The starting design is a 63-residue minibinder whose two helices lie against a Gfo/Idh/MocA family protein from Aliarcobacter cryaerophilus. All structures and binding outcomes here are computed rather than measured.

Target sequence: MSSGEIGEVLFINSTRKSLGQFRKDVSSMWDLAVHDLSIIDYLMDGKNPTSIKASGDKFYNPKESITFVNLKYENFSVHLESNWLSPIKERNITIVGSKKMLVYEDLKLENKLTVYEKNVEVVSGENITDENYLVKINEFGTYSPYIKPEDALYNSVEHFRTSIINQTQSLSNPSQAIRVHKILEIADNNMNM

Starting binder sequence: HLSKFEIRLLLAVEKGMLLYQYFRLMEELKNDPKNAKEIEKRIKEVEEKMQQVEDAMEEVKNQ

Predicted complex (target, then binder):
Amino acid sequence: MSSGEIGEVLFINSTRKSLGQFRKDVSSMWDLAVHDLSIIDYLMDGKNPTSIKASGDKFYNPKESITFVNLKYENFSVHLESNWLSPIKERNITIVGSKKMLVYEDLKLENKLTVYEKNVEVVSGENITDENYLVKINEFGTYSPYIKPEDALYNSVEHFRTSIINQTQSLSNPSQAIRVHKILEIADNNMNM
Amino acid sequence: HLSKFEIRLLLAVEKGMLLYQYFRLMEELKNDPKNAKEIEKRIKEVEEKMQQVEDAMEEVKNQ
Repeated sequence: MSSGEIGEVLFINSTRKSLGQFRKDVSSMWDLAVHDLSIIDYLMDGKNPTSIKASGDKFYNPKESITFVNLKYENFSVHLESNWLSPIKERNITIVGSKKMLVYEDLKLENKLTVYEKNVEVVSGENITDENYLVKINEFGTYSPYIKPEDALYNSVEHFRTSIINQTQSLSNPSQAIRVHKILEIADNNMNM
Repeated sequence: HLSKFEIRLLLAVEKGMLLYQYFRLMEELKNDPKNAKEIEKRIKEVEEKMQQVEDAMEEVKNQ
């Protein structure tokens, strides 16, 4: 993946929904989208989105209980659903790359990550027209890499931490928290605009 | 076998859960000063875990 195995990111969709605990003091966006925004912020190495839009509705609550956030980055879009009013519980992230596509399903007991070796190719001739525009779908396989149930990846790198980490505790760098909070503020200010 | 991007995604998912816990604990600290000492202890534990994940993420980038 580091060498571009997923290709270019084209779209990220994330859904966090359940029939959940309403909170009077915050919207479902402030409660749930922190997870997704943190993930996006890390994958983008702290780059800010170029556009932040949101929509939502206030059912059974003084703040929005169902919210949708759309982010734009330079070359792709992100769509987030944060929903306290769903009969179906989901915590899923879909990342569509130009070469491969990933689905992470947090609620599954095993096979949480599925890799779809699929891509889309535009078959073009010298004179592309609407009538000659063809899309080819290439499929090379689907698999779920093995992941140990308890933070196996995190634990596998932990020995480097033990050799480096000083026991002296300092506050973690708040830069991500500040960026995520600002995205939430902008989304809230743009609600239903 | 996990690719570098897949490793980064899994670490990002873990960090996202920790950041959510951090925001909730900061809110609890603001709203429940009677238990501030216990809440601050939990914040420190989450901060330690976030640092561990951040260090792991940096390690993966340097591979």

The binder's first helix supplies most of the interface. Its Phe5, Leu9, Ala12 and Val13 cover a hydrophobic target surface that includes Ile39, Leu43, Ile95 and Leu102. Further along, binder Leu19 and Phe23 rest against target Val34 and Ala177. The second helix reaches target Tyr42 through Glu54 and Met57, and its Lys61 forms a salt bridge with target Asp45.

## Trial 1: positions 12, 20 and 57

Ala12Phe/Tyr20Phe/Met57Gln: predicted binding deteriorates sharply versus the starting design, which remains the running best. Originally, binder Ala12 and Met57 both lean on target Tyr42, while binder Tyr20 hydrogen-bonds to target Asp31. The variant cannot be placed reliably. A ring may be too large for the alanine's space, but the missing hydroxyl or the more polar glutamine could also contribute.

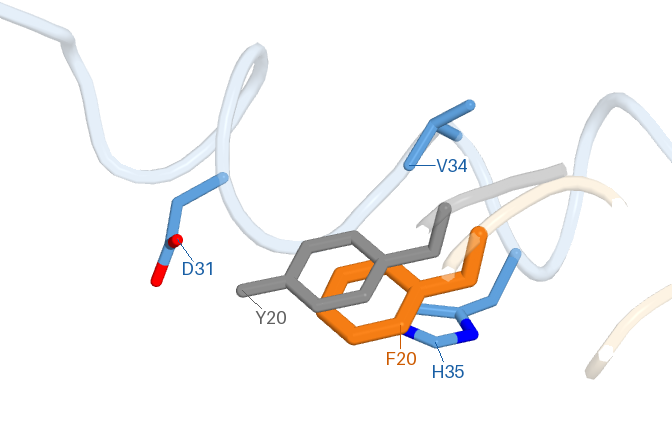
Tyr20Phe, with the old side chain in gray, the new one in orange, and target Asp31, Val34 and His35 in blue. Dashes in these pictures mark polar contacts in a single prediction; some don't hold up in repeat predictions, and the text doesn't count them.

## Trial 2: position 51

When you put Gln51Trp into the binder, predicted affinity holds about level. The glutamine only grazes the target, whereas tryptophan lies against target Phe160, Ser163 and Ile164. Meanwhile, binder Gln52 and Ala56 lose their packing, which may offset the added surface. The substitution is not kept.

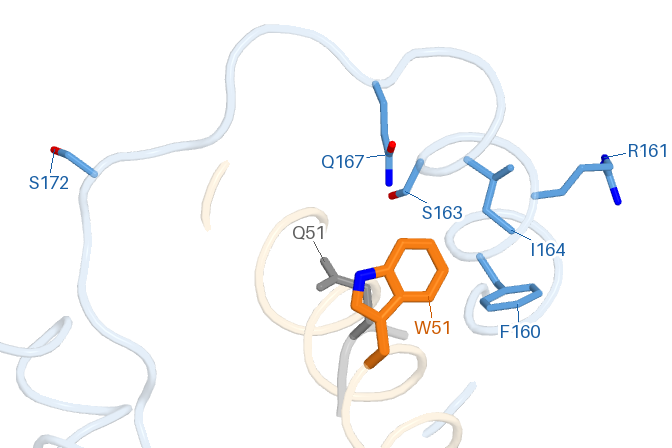
Gln51Trp beside target Phe160, Ser163 and Ile164.

## Trial 3: position 19

In comparison to the running best, the binder carrying Leu19Met shows a gain in predicted affinity. Methionine keeps the contacts with target Val34, Gln176 and Ala177 and trades Val180 for Ser38, while binder Phe23 picks up target His181. A flexible, unbranched chain may fit better here, even though binder Tyr20 loses its hydrogen bond to target Asp31. Met19 is carried forward.

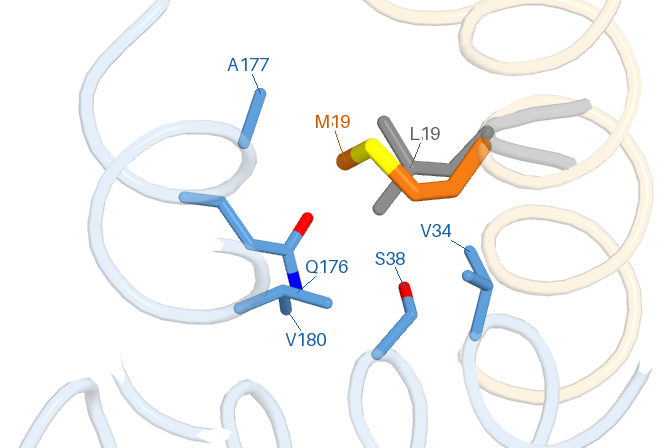
Leu19Met among target Val34, Ser38, Gln176, Ala177 and Val180.

## Trial 4: position 6

Incorporating Glu6Val is predicted to reduce affinity. Despite its charge, the glutamate packs against target Leu102 and Leu113; the shorter valine reaches only Leu113. Binder Phe5 also loses target Met1, and hydrogen bonds gained elsewhere do not compensate. Reach may matter more here than hydrophobicity alone, and Glu6 stays.

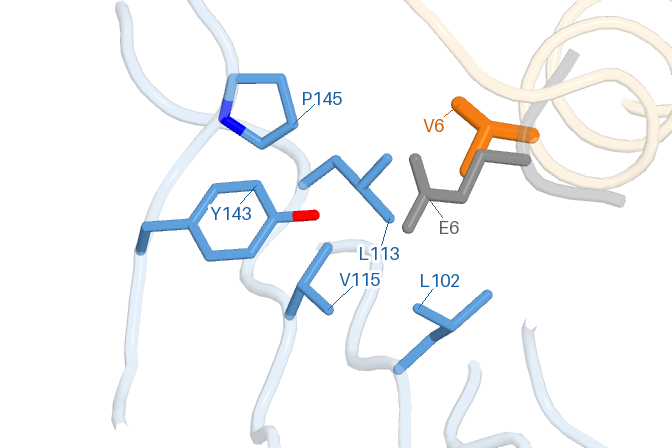
Glu6Val near target Leu102, Leu113 and Val115.

## Trial 5: positions 9 and 59

Leu9Asn/Glu59Gln: modelled binding falls far below the running best, and the pair is dropped. Binder Leu9 normally sits against target Ile95, while binder Glu59 has no lasting partner. No dependable pose emerges for the variant. A polar amide on a hydrophobic surface is the likelier cause, although the substitutions are not tested separately.

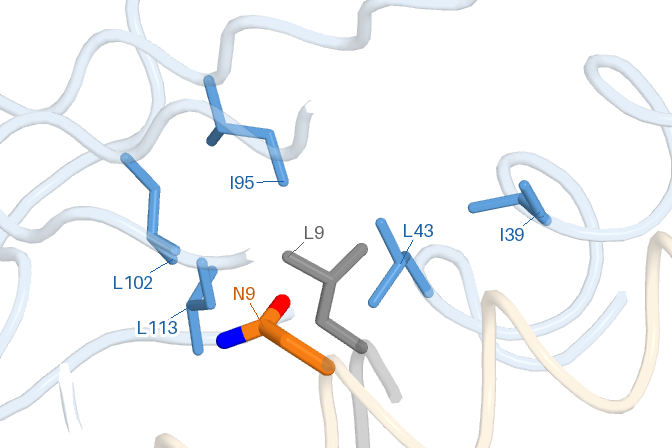
Leu9Asn with target Ile39, Leu43, Ile95 and Leu102.

## Trial 6: positions 9 and 13

When you put Leu9Glu/Val13Thr into the binder, predicted affinity falls steeply. The original side chains meet target Ile95 and Tyr104, respectively; their replacements leave the binder's placement uncertain. Burying a charge and a hydroxyl means stripping away their water, which plausibly costs too much on this surface. Neither substitution is kept.

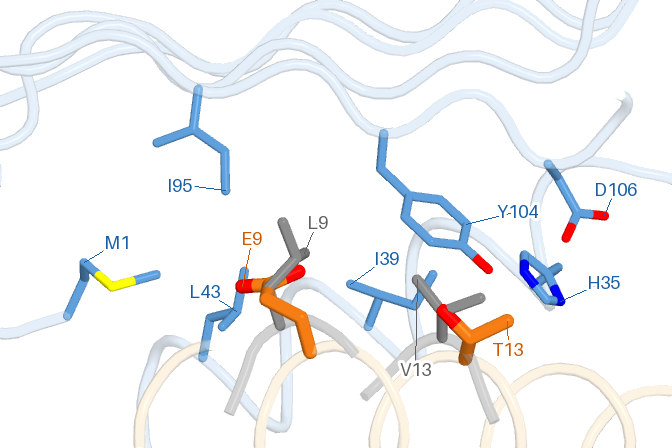
Leu9Glu/Val13Thr with target Ile39, Leu43, Ile95 and Tyr104.

## Trial 7: position 23

Compared with the running best, the binder carrying Phe23Tyr shows a loss of computed affinity. Phenylalanine nestles among target Val34, Ala177, Val180 and His181, but tyrosine merely brushes Val34 and Ala177. The added hydroxyl appears to lack either room or a partner in this largely nonpolar site. Phe23 stays.

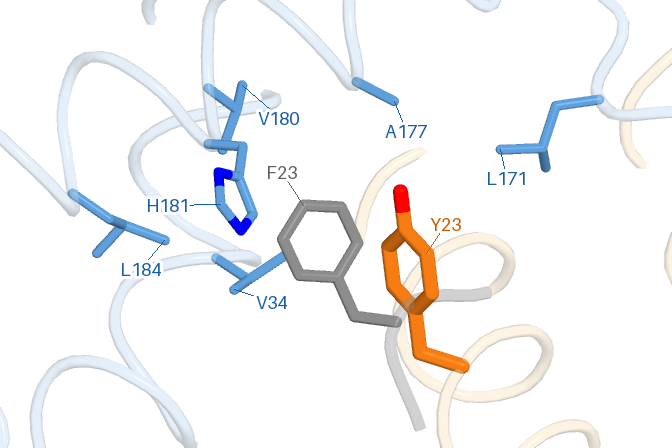
Phe23Tyr among target Val34, Ala177, Val180 and His181.

## Trial 8: positions 15 and 54

Incorporating Lys15Phe/Glu54Asp is predicted to boost affinity. The lysine's hydrogen bond to target Gln176 gives way to a ring packed against target Tyr42 and Gln176. Binder Glu54 only skims target Asn173 in the running best, whereas aspartate hydrogen-bonds to target Tyr42 through both backbone and side chain. Binder Val53 engages that tyrosine too, although binder Arg8 loses its salt bridge to target Asp45. Enclosing the tyrosine from both helices probably explains the gain, and the substitutions are carried forward together.

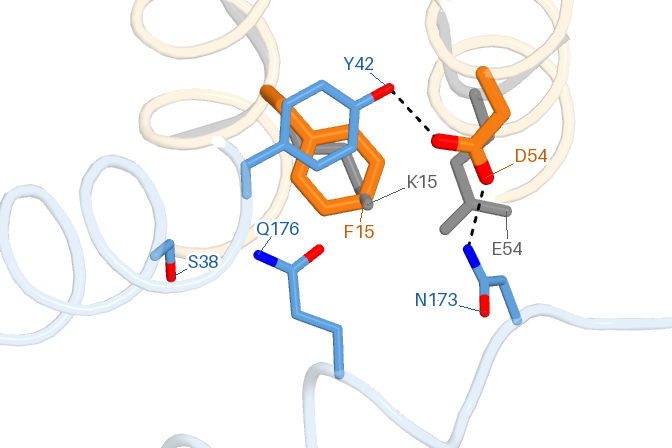
Lys15Phe/Glu54Asp beside target Tyr42, Asn173 and Gln176.

## Trial 9: positions 15, 24 and 55

Phe15Arg/Arg24Phe/Asp55His: predicted binding deteriorates versus the running best. The new arginine still lies against target Tyr42 and hydrogen-bonds to Gln176, and histidine gains a contact with target Phe160. However, binder position 24 gives up its salt bridge to target Asp31 for no steady contact. The pose also shifts, making the cause hard to assign. All three are dropped.

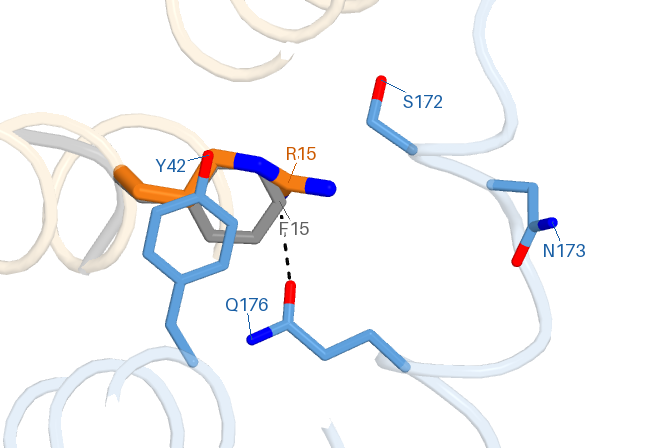
Phe15Arg beside target Tyr42, Asn173 and Gln176.

## Trial 10: positions 5, 16 and 54

When you put Phe5Gly/Gly16Pro/Asp54Gln into the binder, expected affinity plunges, with no trustworthy pose. Glycine removes a ring that contacts target Ile6, Leu43, Ile95 and Leu102. Proline may distort the first helix, and glutamine may disturb the hydrogen bonds to target Tyr42. Any of these could be responsible, and none is kept.

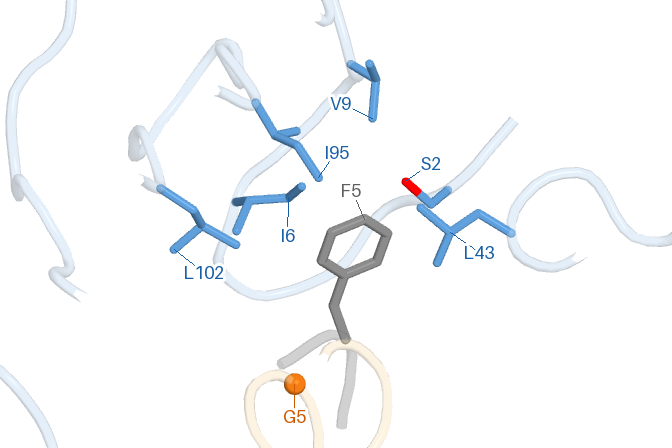
Phe5Gly, laid onto the earlier design's pose, with target Ile6, Leu43, Ile95 and Leu102.

## Trial 11: positions 12 and 15

Relative to the running best, the binder carrying Ala12Thr/Phe15Tyr shows a large loss of predicted affinity. Binder Ala12 fits among target Ile39, Tyr42 and Leu43, and binder Phe15 shares that tyrosine. Both replacements add bulk and a hydroxyl, so crowding or buried polarity is plausible, but there is no reliable pose to check. The pair is discarded.

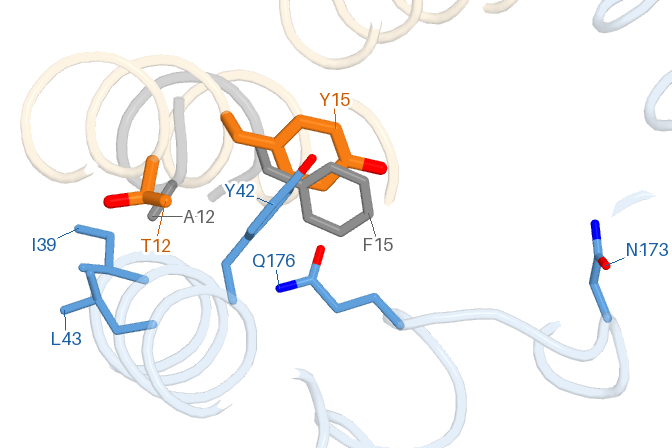
Ala12Thr/Phe15Tyr with target Ile39, Tyr42, Leu43 and Gln176.

## Trial 12: positions 47, 48 and 52

Incorporating Glu47Gln/Glu48Gln/Gln52Gly is expected to boost affinity. The three original residues make little or no target contact. Now binder Gln47 rests on target Leu171 and hydrogen-bonds to the backbone of target Ser172, while binder Gln48 meets target Phe160. Neutral amides may settle here more easily than carboxylates, and glycine, which hardly contacts the target, may make room. All three are carried forward.

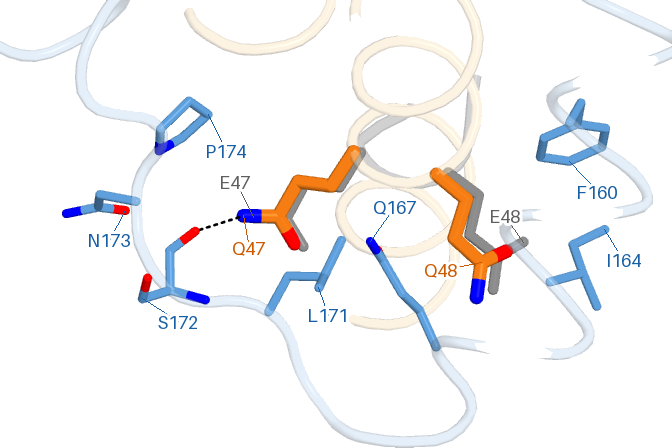
Glu47Gln/Glu48Gln near target Phe160, Leu171 and Ser172.

## Trial 13: position 56

Ala56Asp: computed binding holds roughly steady versus the running best. Alanine only brushes target Asn155 and His159, and aspartate finds no consistent partner. The position seems peripheral enough to tolerate a charge without benefiting from it. Ala56 stays.

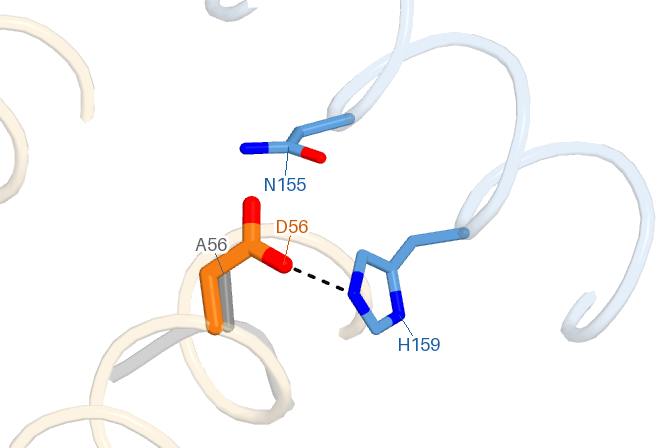
Ala56Asp near target Asn155 and His159.

## Trial 14: positions 6, 20 and 51

When you put Glu6Tyr/Tyr20Glu/Gln51Glu into the binder, predicted affinity falls. The new tyrosine adds contacts with target Glu5, Val115 and Pro145, and binder position 20 exchanges packing against target His35 for a salt bridge to target Arg16. However, binder position 51 loosens from target Ser163, and binder Phe5 loses target Leu43. These mixed changes do not clearly explain the result. The set is dropped.

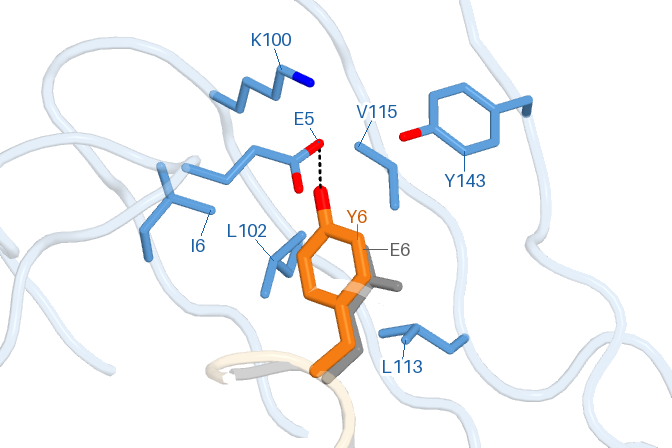
Glu6Tyr with target Glu5, Leu102, Leu113 and Val115.

## Trial 15: positions 14, 19 and 54

Against the running best, the binder carrying Glu14Ile/Met19Phe/Asp54Leu shows a severe loss of modelled affinity. Isoleucine retains target Leu153 but forfeits a hydrogen bond to target Ser156. Leucine touches target Asn173 in place of the hydrogen bonds to target Tyr42 and Gln176. Phenylalanine reaches target Val34 and Val180, yet the pose shifts and binder Phe15 leaves target Tyr42. The added nonpolar surface apparently cannot replace what is lost, and none of the three is kept.

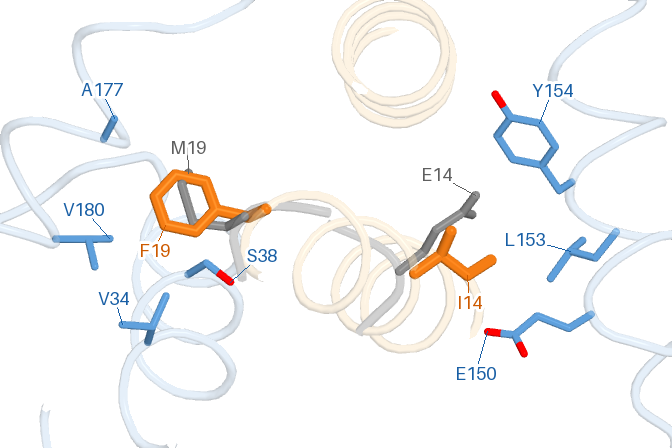
Glu14Ile/Met19Phe with target Val34, Ser38, Leu153 and Val180.

## Trial 16: positions 12 and 20

Incorporating Ala12Gln/Tyr20Val is predicted to reduce affinity greatly, leaving no well-defined pose. Glutamine may overfill the alanine's site among target Ile39, Tyr42 and Leu43, while valine removes the ring lying against target His35. Their effects cannot be separated, and both are discarded.

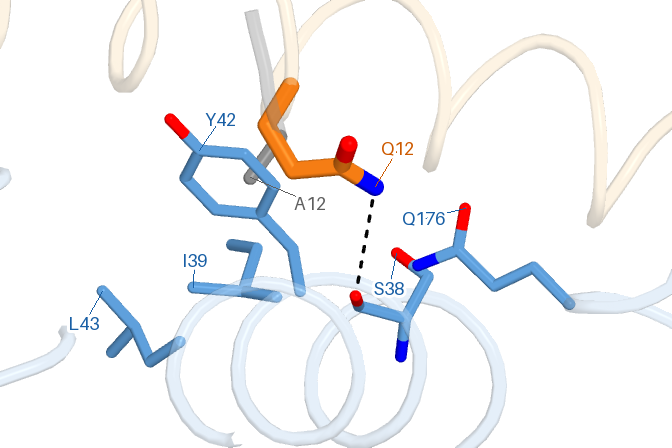
Ala12Gln among target Ile39, Tyr42 and Leu43.

## The resulting design

The best design comes from trial 12 and carries Lys15Phe/Leu19Met/Glu47Gln/Glu48Gln/Gln52Gly/Glu54Asp. It is predicted to bind far better than the start, with a confidently modelled interface.

Final binder sequence: HLSKFEIRLLLAVEFGMLMYQYFRLMEELKNDPKNAKEIEKRIKEVQQKMQGVDDAMEEVKNQ

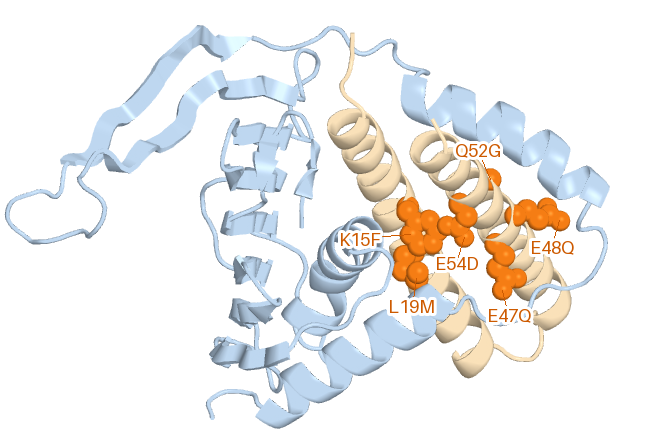
The final complex, with the target in pale blue, the binder in pale orange, and side chains that differ from the start as orange spheres.

## What the target favors

The predictions favor a nonpolar face on the binder's first helix, with Phe5, Leu9, Ala12 and Val13 covering the surface around target Leu43, Ile95 and Tyr104. Single substitutions support methionine over leucine at binder position 19, phenylalanine over tyrosine at 23, and glutamate over valine at 6.

Target Tyr42 appears to anchor both helices, with binder Phe15 supplying a ring and binder Asp54 a short hydrogen-bonding side chain. Near target Phe160 and Leu171, the predictions favor neutral glutamines at binder positions 47 and 48 together with glycine at 52.

They argue against enlarging binder position 12, making position 9 polar, or giving up the hydrogen bonds at 54, although each warning rests on combined substitutions. Extra contacts alone do not ensure better predicted binding, so check what each new side chain displaces elsewhere.